Biochemist: The target is competence protein ComFB from Syntrophomonadaceae.

Target sequence: MEYKLCNIAEQLVWQEIDNVLEQKPDACGCDKCRADIAAYALNKVKPQYVVSRKGEVFARTQSLENSFRVGLLVAITEAVEIVTAYPRHE

Starting minibinder sequence: NPGLSPRERRRRFTINVLKRSNRRQIRESGRVLRDLLELIAEVEERLRRGGDREASEEEIAEDERNIALVAKYKATNQRILRALERQ

Here is the predicted structure of the unmutated complex.
Amino acid sequence: MEYKLCNIAEQLVWQEIDNVLEQKPDACGCDKCRADIAAYALNKVKPQYVVSRKGEVFARTQSLENSFRVGLLVAITEAVEIVTAYPRHE
Amino acid sequence: NPGLSPRERRRRFTINVLKRSNRRQIRESGRVLRDLLELIAEVEERLRRGGDREASEEEIAEDERNIALVAKYKATNQRILRALERQ
């Protein structure tokens, strides 16, 4: 397939989860908690859907803006706080 | 600062997290900005050559939109690269 729909925000959230978890020693980093954190954060950030190399490059460049990066990390931090308080892991 | 809302305290924590992970962010940002430079060069070379001089009106309009995008993202690229060099 020449075109593939992807959400750049999803890739960015997965890239940053460990950074936030490293700074919160009371947080659980298991696979289930990480998935819950990612889902929570992704429901709070603006999605960045793209279908082409040009679109992907522009979206990734825009995601380097400080305001976007801070907003993304705030959403992940909120997610970690919620999941830490109410874990759903076994 | 004791006057901050919980949301503002969280924002400050997040900014500190960004600063502490700076080395990884520099590597990832460098890759993204390299890809942007390659895309910009491809667009500029296409426009410079005029190789599709018999291009349709839609292709001409797309080239004009790409010129505007290139100007915007060159400025963004320079600003981000300077910020990364300071870290």

Structural biologist: Every structure and outcome here is a computed prediction, with no assay behind it.

Biochemist: What does R79L do to the binder?

Structural biologist: It is predicted to bind worse. Leucine removes a positive charge from helix 2, but neither design is placed reliably on the target, so contacts cannot say why. The starting design remains the incumbent, the one to beat.

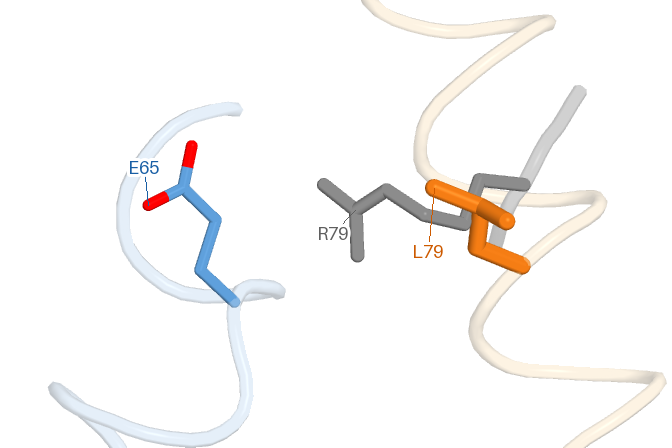
R79L with target Glu65, showing the old side chain in gray, the new one in orange and the target in blue. Throughout, dashed lines are the polar contacts of just the one model drawn; the text follows the consensus of the predictions, so the two can differ.

Biochemist: What about R24L with L33S?

Structural biologist: The pair underperforms in silico. Helix 1 trades a charge for a hydrophobic group, and a leucine for a small polar residue. The pose is too uncertain to interpret, and neither is kept.

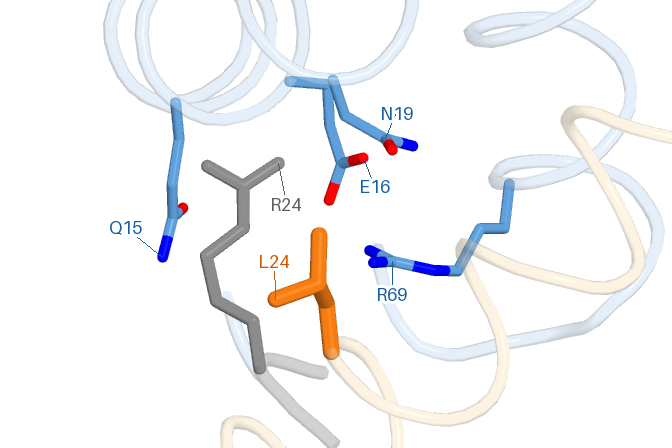
R24L with target Gln15, Glu16, Asn19 and Arg69.

Biochemist: And F13L with D35P?

Structural biologist: Predicted affinity decreases, so both are dropped. Helix 1 loses an aromatic ring and gains a proline, which may distort it, but there is no dependable pose to support either explanation.

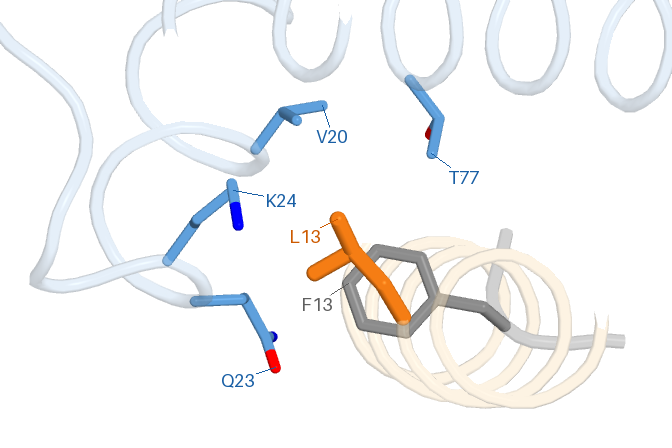
F13L with target Val20, Gln23, Lys24 and Thr77.

Biochemist: How does the mutant with R20K and Q25T fare?

Structural biologist: It is predicted to bind far better, and a well-defined pose emerges. On binder helix 1, Lys20 rests against target Asn19 and forms a salt bridge with target Glu22. Binder Thr25 meets target Leu64 and hydrogen-bonds to target Arg69. Threonine's methyl and hydroxyl groups plausibly suit that mixed surface, though neither substitution can take the credit alone. This mutant becomes the incumbent.

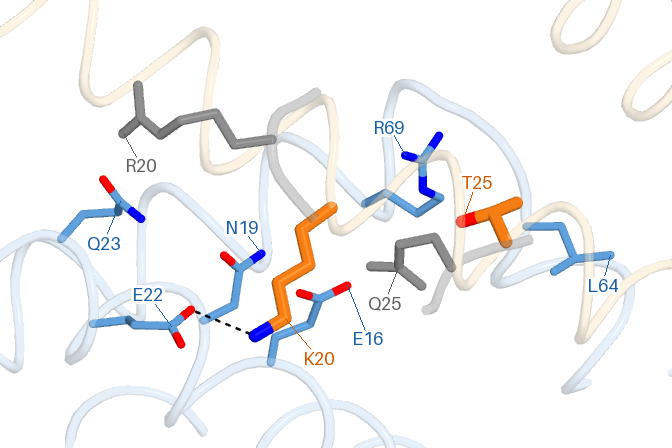
Q25T and R20K with target residues including Asn19, Glu22, Leu64 and Arg69.

Biochemist: What happens with T76Y?

Structural biologist: It is predicted to be strongly deleterious. Thr76, on binder helix 2, lies against target Thr61. Tyrosine instead reaches target Leu64 and Glu65, hydrogen-bonding to the latter's backbone. Binder Val32 and Glu62 gain contacts, but target Glu65 loses its salt bridge to binder Arg79 and its packing with binder Ile80. The bulky ring may shift how the helix sits, and Thr76 stays.

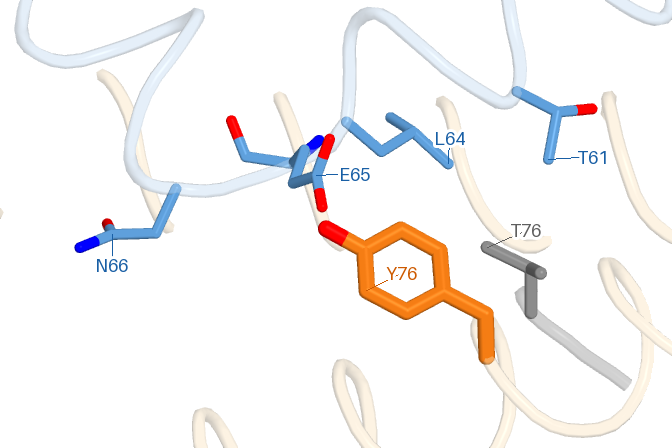
T76Y with target Thr61, Leu64, Glu65 and Asn66.

Biochemist: And V43A together with N66Q?

Structural biologist: Predicted affinity increases, and both join the incumbent. Position 43 on binder helix 1 makes no lasting target contact as either residue. On helix 2, Gln66 keeps the hydrogen bond that asparagine makes to target Lys54 and also packs against that lysine. Its extra methylene may improve the fit, but an indirect contribution from Ala43 cannot be excluded.

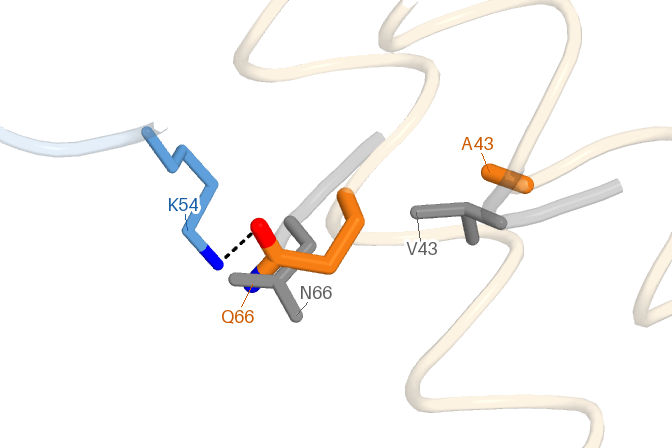
N66Q and V43A with target Lys54.

Biochemist: What comes of R24Q with L36I?

Structural biologist: This mutant is predicted to bind much worse and is set aside. On binder helix 1, Arg24 lies against target Gln15 and hydrogen-bonds to its backbone, whereas glutamine only grazes that area. Binder Leu36 touches target Val57 and Phe58, but isoleucine, branching nearer the backbone, retains only Val57.

Although binder Leu39 picks up target Arg53, binder Val32 loses target Thr61, and binder Asp35 loses target Val57 and its salt bridge to target Arg60. That suggests a wider disturbance, which either substitution could cause.

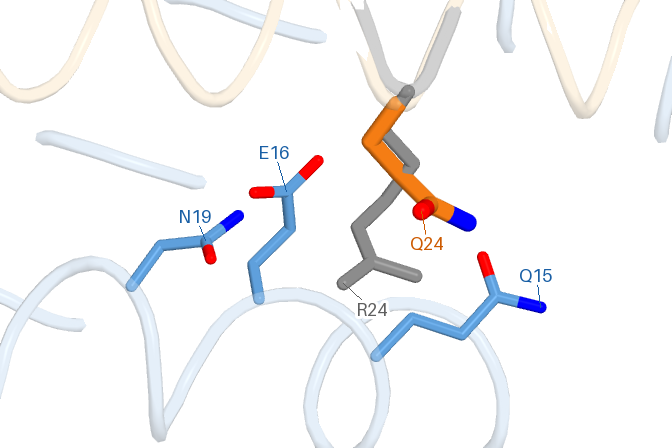
R24Q with target Gln15, Glu16 and Asn19.

Biochemist: How about D63I?

Structural biologist: It outperforms the incumbent in silico and replaces it. Asp63 on binder helix 2 has no consistent target partner, while isoleucine sits against target Phe58. An aromatic ring probably prefers this hydrocarbon neighbor to a carboxylate.

The surroundings adjust too. Binder Glu59 and Glu62 gain salt bridges to target Lys54, and binder Val32 reaches target Leu64. Meanwhile, binder Leu69 and Val70 leave Phe58, and binder Asn22 loses its hydrogen bond to target Arg69.

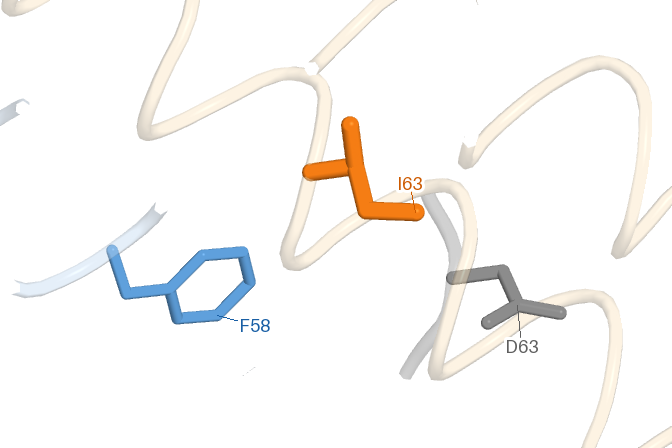
D63I with target Phe58, the old binder laid onto the new pose.

Biochemist: What does V70T do?

Structural biologist: It is predicted to be neutral. Val70 on binder helix 2 contacts target Thr61 and Leu64, and threonine, similar in shape but more polar, keeps only Leu64. The lost contact seems to matter little, and the incumbent stands.

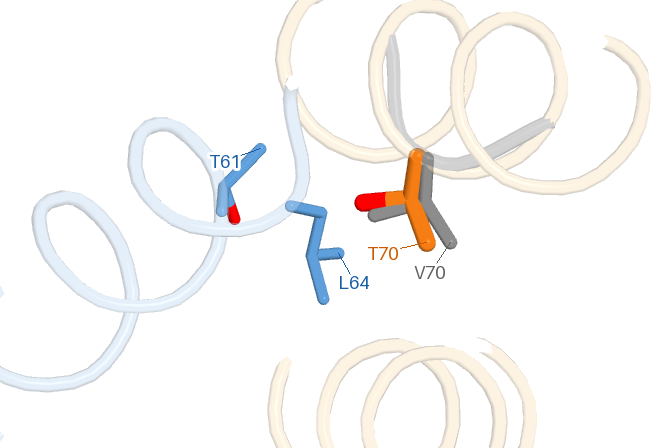
V70T with target Thr61 and Leu64.

Biochemist: And R31K with Y73R?

Structural biologist: Predicted affinity is about the same, so neither is adopted. Arg31 on binder helix 1 sits near target Arg60, another positive charge, which lysine scarcely reaches. On binder helix 2, Arg73 preserves tyrosine's packing against target Leu64 and Glu65 and adds hydrogen bonds to target Gln62 and the Thr61 backbone. Such bonds may merely repay the cost of displacing water.

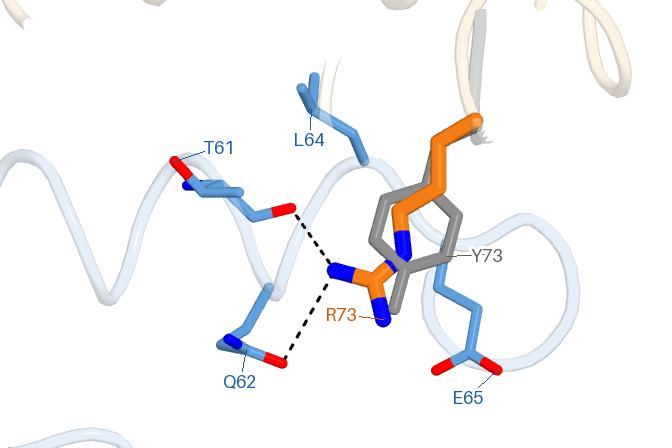
Y73R with target Thr61, Gln62, Leu64 and Glu65.

Biochemist: What about S21N with E59Y?

Structural biologist: The mutant performs on a par with the incumbent in silico and is not kept. Like serine, Asn21 on binder helix 1 hydrogen-bonds to target Glu16 and touches target Leu73, and it adds packing with the target's Glu16 and Arg69. On binder helix 2, Tyr59 replaces a salt bridge to target Lys54 with packing. Binder Arg24 and Leu39 lose their packing against target Gln15 and Lys54, respectively, so gains and losses may cancel.

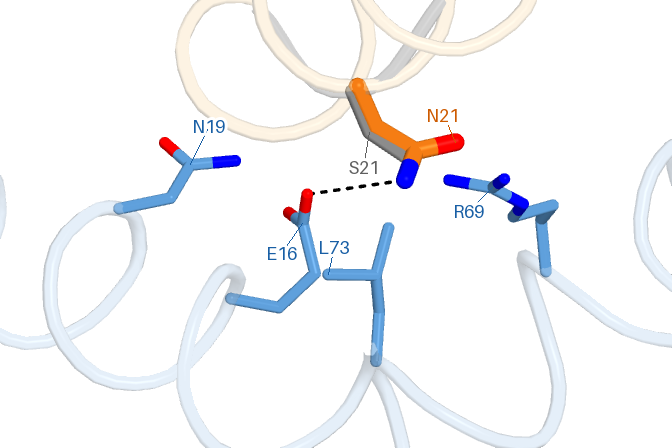
S21N with target Glu16, Asn19, Arg69 and Leu73.

Biochemist: How does Y73A fare?

Structural biologist: It is predicted to bind about as well. Alanine still touches target Leu64 but gives up target Glu65. Together with the arginine mutant, this suggests that binder position 73 does not need a ring, though the incumbent retains its tyrosine.

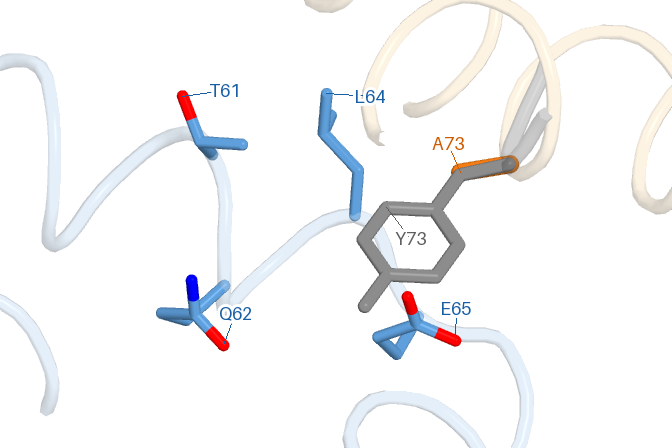
Y73A with target Thr61, Gln62, Leu64 and Glu65.

Biochemist: What happens with R24D and R31T?

Structural biologist: The pair is computed to be neutral and is not carried forward. Binder Asp24 gives up arginine's contacts with target Gln15 and its salt bridge to target Glu16, and binder Lys20 loses its bridge to target Glu22. Binder Thr31 only brushes target Arg60.

Either those lost contacts are dispensable or reduced repulsion at position 31 offsets them. This tolerance points toward L36I as the trouble in the R24Q mutant, although both the background and the residue at position 24 differ.

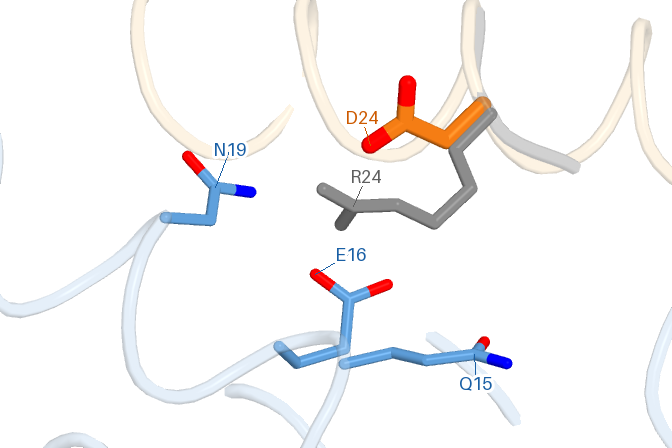
R24D with target Gln15, Glu16 and Asn19.

Biochemist: And L18F with L39G?

Structural biologist: Predicted affinity decreases sharply, and the pose becomes unreliable. On the incumbent's helix 1, Leu18 lightly touches target Val70 and Leu73, while Leu39 rests against target Lys54 and Val57. Glycine removes that side chain and tends to loosen helices, and phenylalanine might crowd its surroundings. Either could be responsible, and both leucines stay.

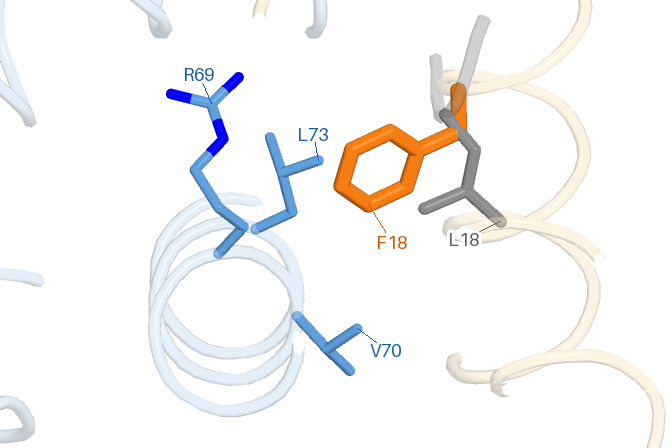
L18F with target Arg69, Val70 and Leu73.

Biochemist: What comes of E57L with V70A?

Structural biologist: Predicted affinity hardly moves, leaving the incumbent in place. On binder helix 2, position 57 has no persistent target contact either way. Binder Ala70 only skims target Thr61 and Leu64, while binder Leu69 gains contact with Thr61, perhaps compensating. As with threonine, position 70 looks tolerant.

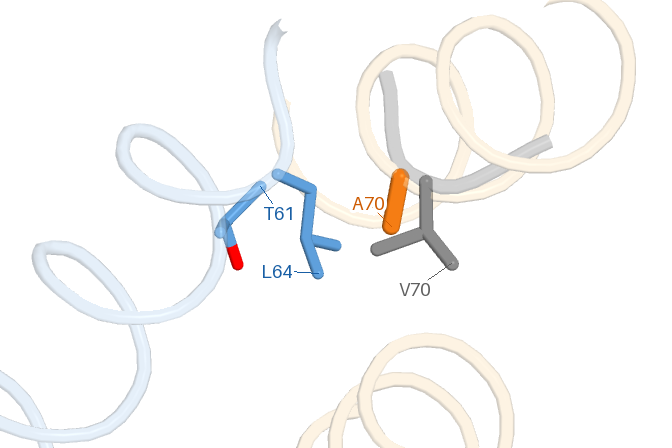
V70A with target Thr61 and Leu64.

Biochemist: What does R31A do?

Structural biologist: It is predicted to be neutral and is not retained. Alanine removes the binder's positive charge beside target Arg60 and makes little contact there. Since the mutants carrying lysine or threonine are also neutral, that apparent repulsion probably costs little.

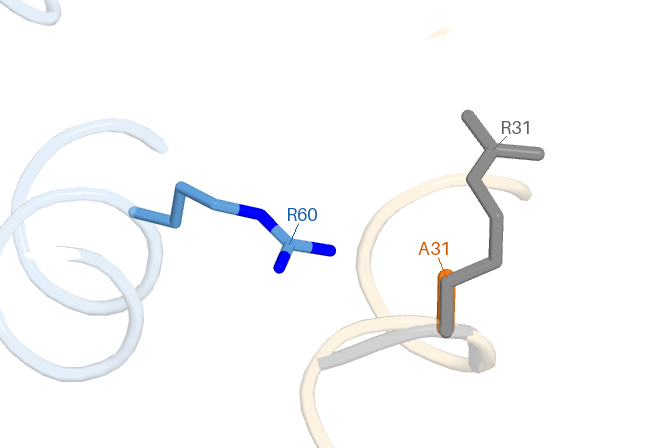
R31A with target Arg60.

Biochemist: Which design is best overall?

Structural biologist: The one carrying R20K, Q25T, V43A, D63I and N66Q. It is predicted to bind far better than the start, with a confidently modelled interface.

Its sequence: NPGLSPRERRRRFTINVLKKSNRRTIRESGRVLRDLLELIAEAEERLRRGGDREASEEEIAEIERQIALVAKYKATNQRILRALERQ

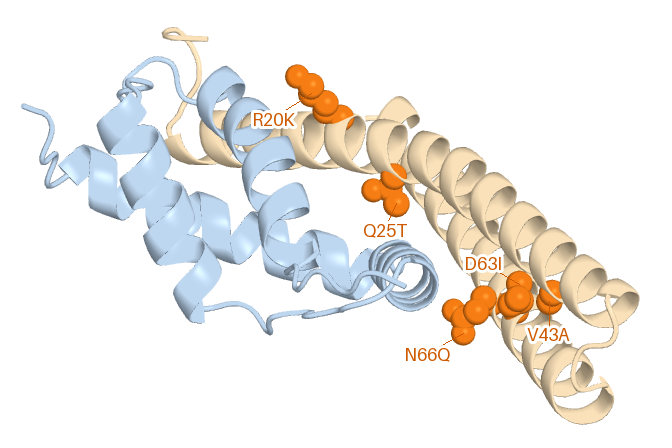
The final complex, with the target in pale blue, the binder in pale orange and side chains that differ from the start as orange spheres.

Biochemist: So what does this target want from a binder?

Structural biologist: The predictions favor two helices that cover the target's Val57, Phe58, Thr61 and Leu64 with aliphatic side chains, here binder Val32, Leu36, Leu39 and Ile63. Ile63 has the cleanest support, being predicted to be beneficial as a single substitution. Binder Phe13 and Val17 cover another patch around target Val20, though their contributions are not isolated.

Around this core, the favored residues combine packing with polar bonds. Binder Lys20 meets target Asn19 and Glu22, and binder Thr25 meets target Leu64 and Arg69. In the final model, binder Gln66 lies against target Phe58 and Thr61 and hydrogen-bonds to target Gln62. The evidence for all three comes from paired substitutions. Acidic binder residues also face the target's basic ones: Glu28 and Asp35 face Arg60, Glu38 and Glu42 face Arg53, and Glu59 and Glu62 face Lys54.

Binder positions 31, 70 and 73 accept varied side chains without predicted gain. The predictions argue against tyrosine at 76, and against R24Q with L36I or L18F with L39G, both of which alter a core leucine.